The target is a DNA-binding transcriptional regulator of the HxlR family from Actinomycetes, possibly a single domain of the full protein. The site is a patch of helices, strands and loops, and the binder is an antibody Fv with a heavy chain (HC) and a light chain (LC).

Target sequence: MLSGKWTAMLVRELLCGPLRFGELRAALGNPSAKTLTDRLRALEHDGVLTRTLYPEIPPRVEYELTERGRELWPVLTALHDWGVGHPRA

Starting Fv: VH: QVQLVQSGAEVKKPGSSVKVSCKASGYTFTYYDMNWVRQAPGQGLEWMGEITPSLGRAYYNEKFKAKATITADKSTSTAYMELSSLRSEDTAVYYCARPLGQETQSLAYWGQGTTVTVSS VL: DIQMTQSPSSLSASVGDRVTITCRASQDIEKNLNWYQQKPGKAPKLLIYYATNLQSGVPSRFSGSGSGTDFTFTISSLQPEDIATYFCQQEADNPVTFGGGTKVEIK

The two are predicted to dock like this:
């Protein structure tokens, strides 16, 4: 089972648009490149985000939420609120 | 062709500071983190930390967090590392290094090294 | 932090000999291990990444194997220009850490 902590953190960071790998890593407190890559690949496989390579020189790689991934944020927020005993409504 | 060119050797007195530069060329500076690695005389390699140049945000090995300040200047494609309150055990060669890829920490490109000598 | 224990710390061998260096991680790092060569007075040079992949321009006499905690670096036929210190390095968790190095000399 993938960690819900990683899912929520990655979805939150990508809410405002695409980010490069290093920018995501910095925002998450510099997990190892392998740790972040594994989580990003799992989320890509689940249809939460996409990885896009732009064929520039050198290539530029970005990660972006899908529509399904954007819809996940309210769900993650609701689960957090339920977990602390403060139902949202 | 990727190149990392570091500033020249420094001889410093205890208690002073030094700022080492690493000028990058041959690639888009903001697409890769820049790493700093030290090597004390006759010793192995120690990773000191890295900077994400697009954000100007550094991450440090806890061992060096009080000693080093890592910065970057996007406009000149140059990374910097400042060492403060120098002591004799800070005598080492300091390298900048860039990963092979944007999603790895395999250090494929290295500067020539900057020797910092601290003597009383 | 992940500790990398490298052995031997030094070795002497003849030109043409097979040379083997080992590296042990304090926890499972899968194949997240790199090997570097450092010649005296020079910066390290990446030889092998992801335990087994040769970096571009590296001679085929160099190879790496292993996964998990035990890794091996091999020079199939030692050449005079291979005099150097060799380091392993893990990238499974931050801070990235290096082995202590193996100094290789010619008899």
């Amino acid at each position: 089972m993938l960690s819900g902590k990683w899912t929520a953190m990655l979805v939150r960071e990508l809410l405002c648009g695409p980010l490069r790998f290093g920018e995501l890593r910095a925002a998450l407190g510099n997990p190892s490149a392998k740790t972040l890559t594994d989580r990003l690949r799992a989320l890509e496989h689940d249809g939460v985000l996409t990885r896009t390579l732009y064929p520039e020189i050198p290539p530029r790689v970005e990660y972006e939420l899908t529509e399904r991934g954007r819809e996940l944020w309210p769900v993650l927020t609701a689960l957090h609120d339920w977990g602390v005993g403060h139902p949202r409504a | 062709q990727v190149q990392l060119v570091q500033s020249g050797a420094e001889v410093k007195k205890p208690g002073s500071s030094v700022k080492v530069s690493c000028k990058a060329s041959g690639y888009t500076f903001t697409y890769y983190d820049m790493n700093w690695v030290r090597q004390a005389p006759g010793q192995g390699l120690e990773w000191m930390g890295e900077i994400t140049p697009s954000l100007g945000r550094a991450y440090y090995n806890e061992k060096f967090k009080a000693k080093a300040t890592i910065t970057a200047d996007k406009s000149t494609s140059t990374a910097y590392m400042e060492l403060s309150s120098l002591r004799s055990e800070d005598t080492a060669v300091y390298y900048c290094a860039r990963p092979l890829g944007q999603e790895t920490q395999s250090l494929a490109y290295w500067g020539q090294g900057t020797t910092v000598t601290v003597s009383s | 932090d992940i500790q990398m224990t490298q052995s031997p710390s030094s070795l002497s061998a003849s030109v043409g000999d097979r040379v083997t260096i080992t590296c042990r991680a304090s926890q499972d790092i899968e194949k997240n291990l790199n090997w570097y060569q450092q010649k005296p007075g020079k910066a390290p040079k990446l030889l092998i990444y992801y335990a087994t992949n040769l970096q571009s321009g590296v001679p085929s006499r160099f190879s790496g194997s292993g996964s998990g905690t035990d890794f091996t670096f091999t020079i199939s036929s030692l050449q005079p220009e291979d005099i150097a210190t060799y380091f392993c390095q893990q990238e499974a968790d931050n801070p990235v850490t290096f082995g202590g190095g193996t100094k290789v000399e010619i008899k």

The site offers positive charges at Arg20, Arg25, Lys34 and Arg51, a negative charge at Glu23, and a loop from Gly29 to Ser32. Binder residues always carry HC or LC here, and unprefixed residues are the target's. Numbering runs sequentially along each chain, without an antibody scheme.

All structures and binding changes described are a computational model's predictions, not observations. Each trial makes several swaps in the parent sequence, meaning the best design so far, and they are kept only if the calculation favors them.

Trial 1. What does HC Y31L + LC E30K do to the starting Fv?

Result: The calculation strongly disfavors it. In the parent sequence, HC Tyr31 rests against Arg20, Pro58 and Arg60 and hydrogen-bonds to Glu56, while LC Glu30 forms a salt bridge with Lys34. The variant cannot be placed reliably. A lysine facing Lys34 plausibly turns attraction into repulsion, though the leucine may also contribute.

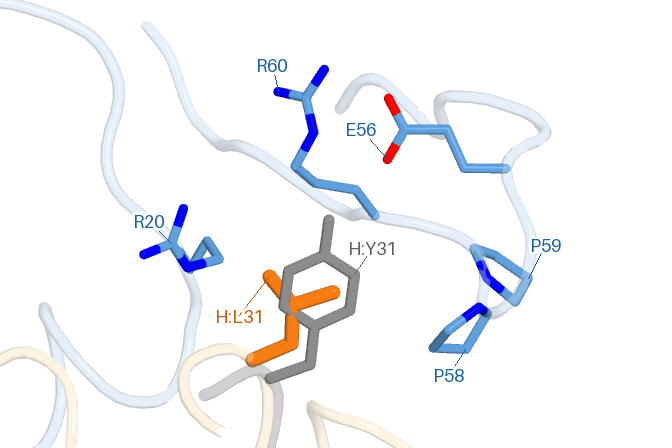
HC Y31L beside Arg20, Glu56, Pro58 and Arg60, with the old side chain gray, the new one orange and target residues blue. In every panel, a dashed line is a polar contact in that particular model; the discussion ignores those that don't recur across predictions.

Trial 2. How does HC R57G + HC Q102T + LC A92P fare?

Result: By the model, it is much less likely to bind. The original residues make hydrogen bonds involving backbone: HC Arg57 to that of Ala26, HC Gln102 to that of Pro59, and LC Ala92 through its own to Ser32. No dependable pose emerges, but shorter side chains may fail to reach, and proline may distort its loop.

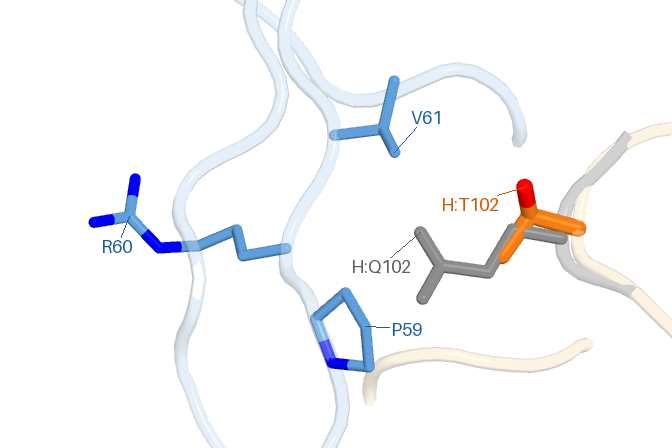
HC Q102T laid onto the parent's pose, near Pro59, Arg60 and Val61.

Trial 3. What follows from LC N32W + LC E91M?

Result: The modelled interface improves, and this becomes the parent sequence. LC Asn32 lay against Lys34 alone, whereas the broad tryptophan ring covers Ala33, Lys34 and Thr37. LC Ala92 also gains contact with Lys34. LC Met91 only grazes the target, as the glutamate did. Either wider packing or removal of a poorly paired charge could explain the gain.

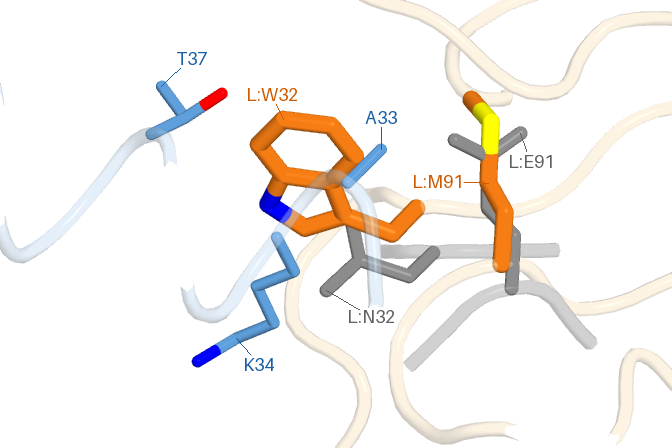
LC N32W + LC E91M with Ala33, Lys34 and Thr37.

Trial 4. How does the model respond to HC Y32S + HC S54K + LC D93I?

Result: The swaps are disfavored. HC Lys54 replaces a hydrogen bond to Glu23 with a salt bridge, but brings its positive charge close to Arg20. HC Ser32 loses the tyrosine's contact with Pro58, HC Thr52 and HC Leu55 come away from Glu23, and LC Ile93 remains peripheral. The new salt bridge apparently cannot offset these costs.

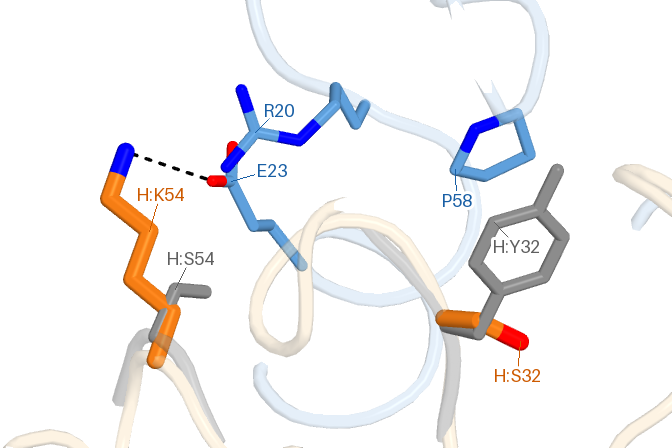
HC S54K + HC Y32S with Arg20, Glu23 and Pro58.

Trial 5. What about HC Y59T + LC A92D?

Result: The modelled interface deteriorates sharply, leaving no trustworthy pose. HC Tyr59 had lain over Gly29 and Asn30, and LC Ala92 had sat against Lys34 while its backbone bonded to Ser32. Threonine may cover the loop poorly, or aspartate may not fit where alanine did, despite the nearby positive charge.

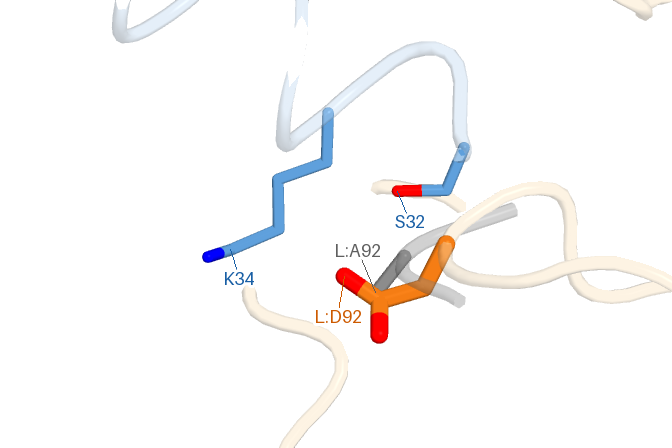
LC A92D with Ser32 and Lys34.

Trial 6. What is the effect of HC Q102E + LC N94Q?

Result: This pair is favored by the calculation and joins the parent sequence. In the third HC binding loop, HC Glu102 trades hydrogen bonds to the backbone of Pro59 and Val61 for a salt bridge with Arg20. The longer LC Gln94 keeps the bond to the Asn30 backbone and the contact with Ser32, and also reaches Pro31. Either swap may help, and together they prevail even though HC Tyr31 loses its bond to Glu56.

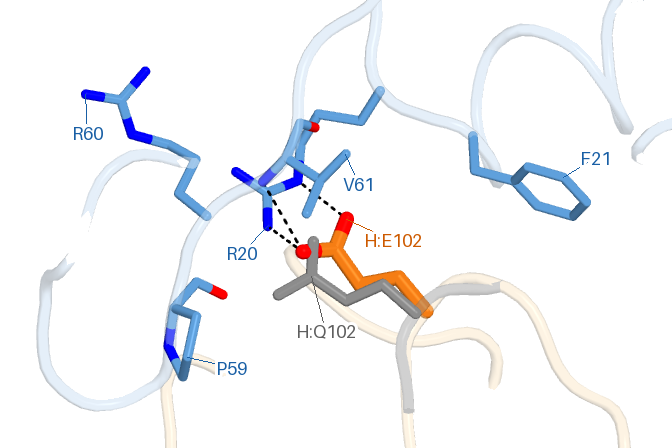
HC Q102E with Arg20, Phe21, Pro59 and Val61.

Trial 7. Where does HC E102Q + HC T104V lead?

Result: The variant is less likely to bind, by the model. HC Gln102 recovers its backbone bonds but gives up the Arg20 salt bridge. HC Val104 lacks the threonine's faint contact with Ala33, and HC Gln105 loses its bond to that residue's backbone. This fits a preference for glutamate opposite Arg20, although the valine could share the blame.

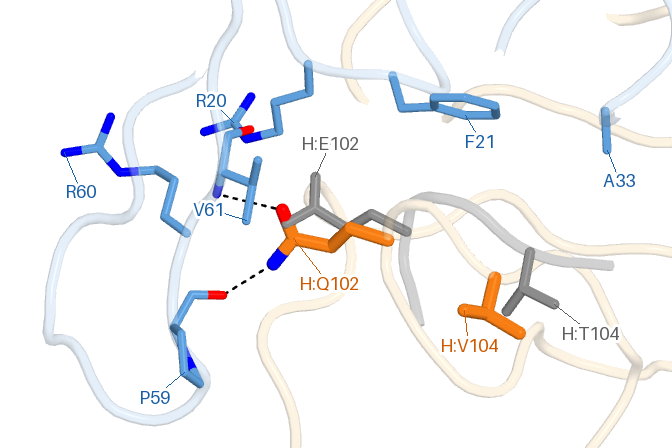
HC E102Q + HC T104V with Arg20, Ala33, Pro59 and Val61.

Trial 8. How does HC T104Y + HC Q105K + LC M91Y compare with the parent sequence?

Result: It is heavily disfavored by the calculation. All three positions lie near Ala33, where HC Gln105 bonds to the backbone and the other two only brush the surface. The new arrangement is uncertain. Two aromatic rings may crowd this spot, and the lysine adds positive charge near an already basic surface.

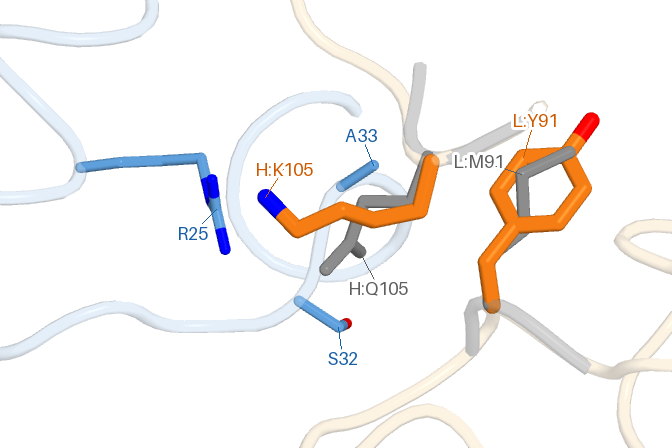
HC Q105K + LC M91Y superimposed on the parent's pose, with Arg25, Ser32 and Ala33.

Trial 9. What happens with LC E30W + LC D93L?

Result: The model finds binding far less likely and settles on no clear pose. LC Glu30 had paired with Lys34, albeit near the like charge of Asp38, while LC Asp93 hardly met Ser32. Tryptophan cannot replace a salt bridge, so that loss is a reasonable suspect.

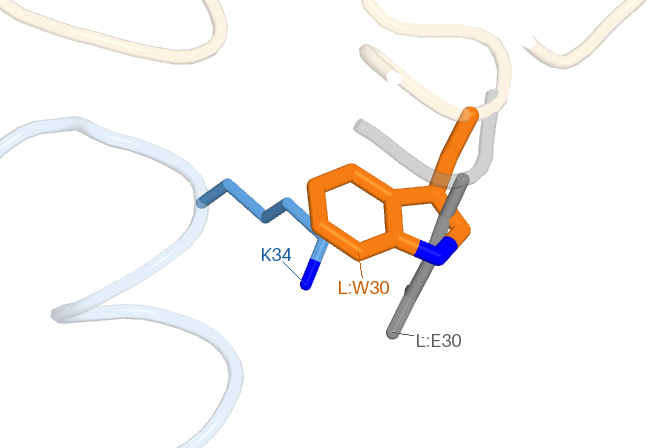
LC E30W with Lys34.

Trial 10. What does HC L55Y + HC Y59D bring?

Result: The modelled interface deteriorates. HC Tyr55 packs against Glu23, Ala26 and Ala27, more fully than leucine did. However, HC Asp59 touches Asn30 without covering Gly29, and LC Gln94 loses its hold on Asn30 and Pro31. Extra contact with the helix seems not to compensate for a looser grip on the loop.

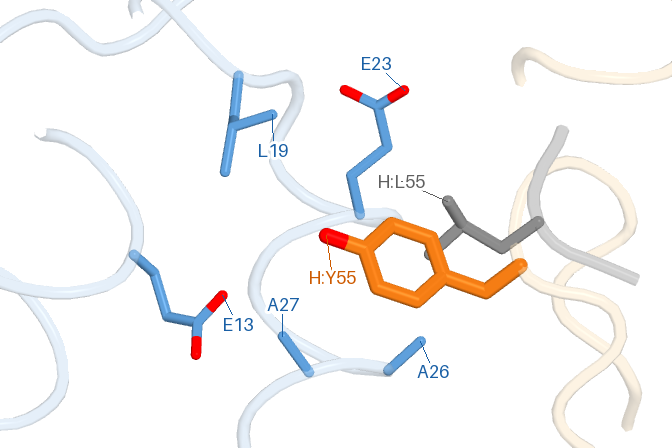
HC L55Y with Glu23, Ala26 and Ala27.

Trial 11. How is HC Y31E + HC T104S + LC D93S judged?

Result: The calculation disfavors it by a wide margin. HC Glu31 still lies against Arg20, but forms no salt bridge and sits close to the negative Glu56. Both serines keep the marginal contacts of their predecessors. Repulsion is the visible candidate, though the contacts alone hardly explain so large a drop.

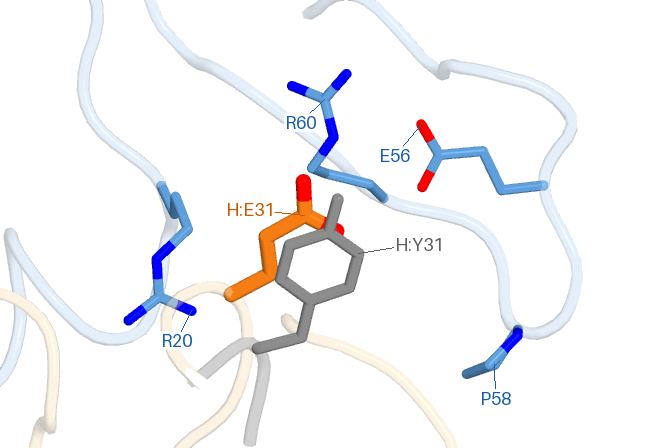
HC Y31E with Arg20, Glu56, Pro58 and Arg60.

Trial 12. What comes of HC Y31P + HC S106T + LC W32Q?

Result: The design is more likely to bind, by the model, and becomes the parent sequence. HC Pro31 preserves the contact with Arg20, and HC Thr106, like the serine, has no lasting contact with the target. LC Gln32 touches only Lys34, LC Ala92 no longer leans on Lys34, and LC Glu30 is no longer close to Asp38. Since packing shrinks, the gain may come from eased repulsion or better loop shape, but the contacts do not settle it.

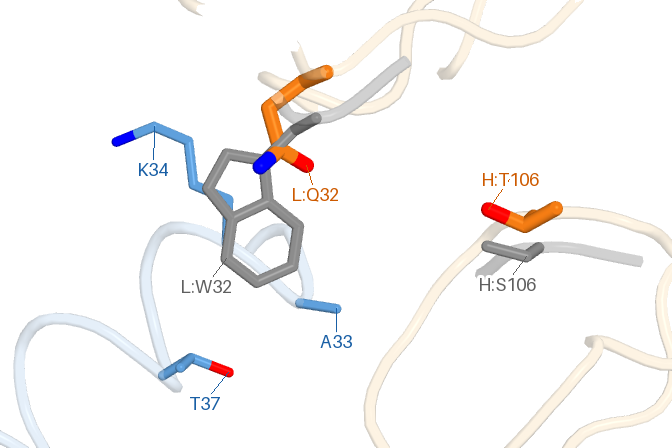
LC W32Q + HC S106T with Ala33, Lys34 and Thr37.

Trial 13. How does HC T28F + HC E50T turn out?

Result: It is strongly disfavored, and the model cannot position it with confidence. HC Glu50 had formed a salt bridge with Arg25 and a hydrogen bond to Asn30, whereas HC Thr28 merely skimmed Pro58. A short, neutral threonine probably cannot do the glutamate's job, and the phenylalanine's part is unknown.

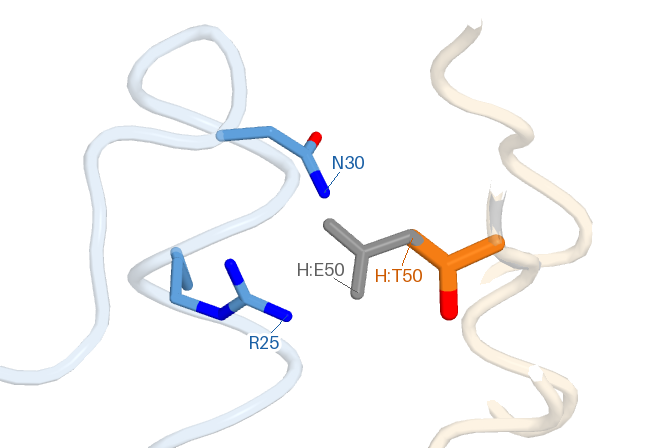
HC E50T laid onto the parent's pose, with Arg25 and Asn30.

Trial 14. What does the model make of HC D33K + LC Q94E?

Result: Predicted binding becomes much less likely, with no reliable structure to inspect. HC Asp33 had also paired with Arg25, which lysine would be expected to repel. LC Gln94 had bonded to the Asn30 backbone, and glutamate lacks the amide that can donate such a bond.

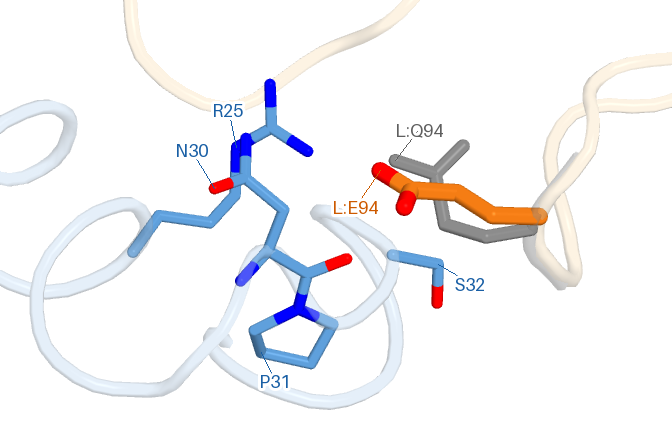
LC Q94E placed on the parent's pose, with Arg25, Asn30, Pro31 and Ser32.

Trial 15. What about HC E102M + HC E103Y?

Result: The modelled interface deteriorates severely. HC Glu102 had paired with Arg20, while HC Glu103 paired with Arg51, hydrogen-bonded to Tyr63 and lay against Phe21. The variant's pose is unresolved, but neither replacement is charged, and added bulk is presumably a poor substitute for those salt bridges.

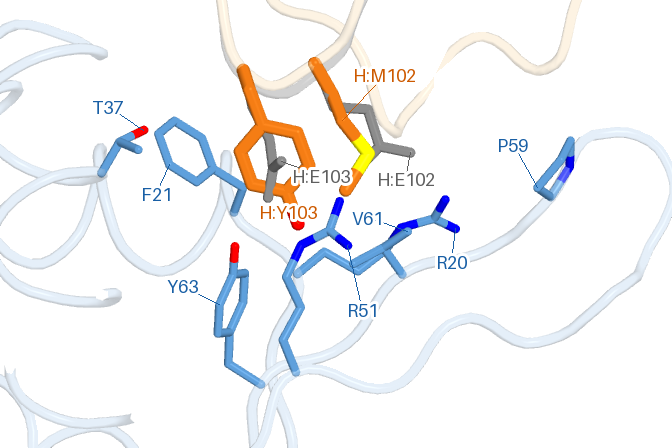
HC E103Y + HC E102M overlaid on the parent's pose, with Arg20, Phe21, Arg51 and Tyr63.

Trial 16. How does HC E50L + HC S54R + LC E30P fare?

Result: These swaps are strongly disfavored by the calculation and yield no credible pose. They remove the salt bridges from HC Glu50 to Arg25 and from LC Glu30 to Lys34. HC Arg54, replacing a serine that scarcely reached Glu23, might also be repelled by Arg20.

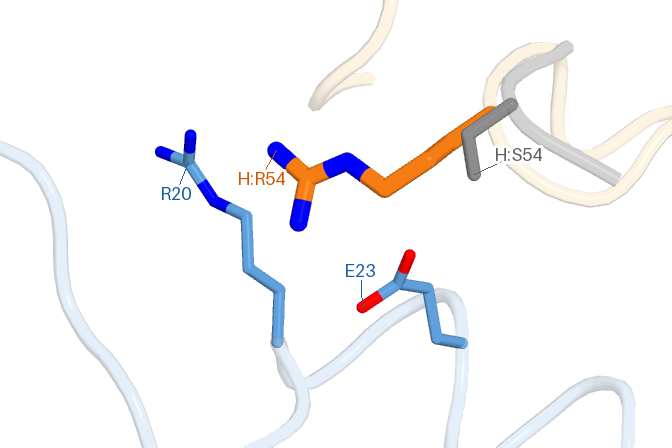
HC S54R laid onto the parent's pose, with Arg20 and Glu23.

Trial 17. What follows from HC E102D + LC D93Q?

Result: By the model, this variant is far less likely to bind, and its contacts are uncertain. Aspartate keeps the charge of HC Glu102 but is one carbon shorter, so it may meet Arg20 poorly. LC Asp93 had only glancing contact with Ser32, yet it could matter through overall charge or loop shape.

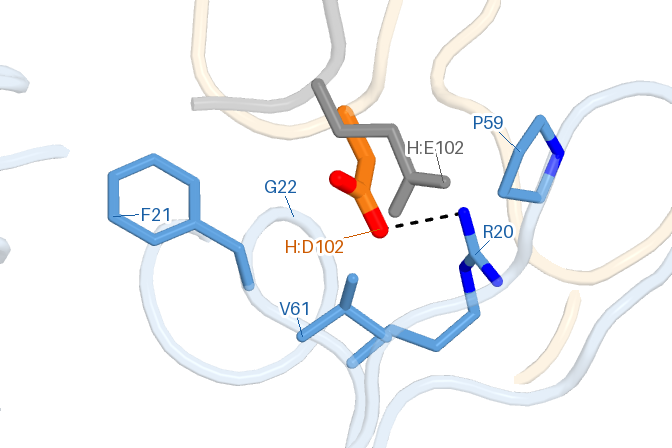
HC E102D with Arg20, Phe21, Pro59 and Val61.

Trial 18. What is the effect of HC E102F + LC E30H?

Result: The calculation heavily disfavors the pair and offers no firm placement. The glutamates that paired with Arg20 and Lys34 both become rings without negative charge, so lost salt bridges are the likely cause.

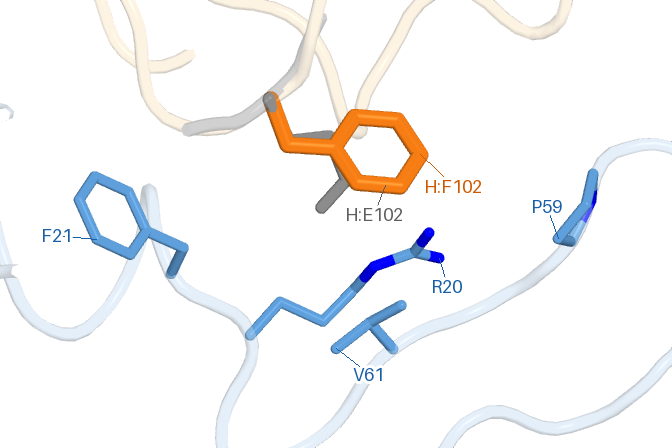
HC E102F superimposed on the parent's pose, with Arg20, Phe21, Pro59 and Val61.

The best design overall comes from trial 12, and the calculation favors it greatly over the start. Its net swaps are HC Y31P + HC Q102E + HC S106T + LC N32Q + LC E91M + LC N94Q, and its interface is predicted with confidence.

Final Fv: VH: QVQLVQSGAEVKKPGSSVKVSCKASGYTFTPYDMNWVRQAPGQGLEWMGEITPSLGRAYYNEKFKAKATITADKSTSTAYMELSSLRSEDTAVYYCARPLGEETQTLAYWGQGTTVTVSS VL: DIQMTQSPSSLSASVGDRVTITCRASQDIEKQLNWYQQKPGKAPKLLIYYATNLQSGVPSRFSGSGSGTDFTFTISSLQPEDIATYFCQQMADQPVTFGGGTKVEIK

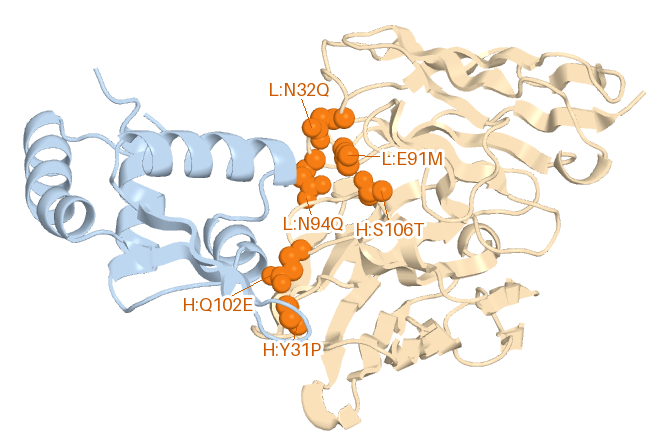
The whole final complex, with the target pale blue, the binder pale orange and side chains that differ from the start as orange spheres.

What does this target want from a binder? No swap was tested alone, so each preference is an inference. Above all, the predictions favor acidic side chains facing the target's basic ones: HC Asp33 and HC Glu50 at Arg25, HC Glu102 at Arg20, HC Glu103 at Arg51, and LC Glu30 at Lys34. At HC position 102, glutamate's length may matter along with its charge.

Around these anchors, they favor an aromatic HC Tyr59 over Gly29 and Asn30, a small LC Ala92 beside Ser32, and neutral amides at LC Gln94 and HC Gln105 that bond to the target's backbone. HC position 31 accommodates tyrosine or proline against Arg20, and LC position 32 accommodates tryptophan or glutamine against Lys34, so a large ring appears unnecessary at either.

The predictions disfavor designs that neutralize or reverse the acidic anchors, or that put a charge beside a like one, as at HC position 54 near Arg20 or HC position 31 near Glu56. They also suggest leaving LC Asp93 alone, since every variant that replaced it was disfavored despite its slight contact with the target.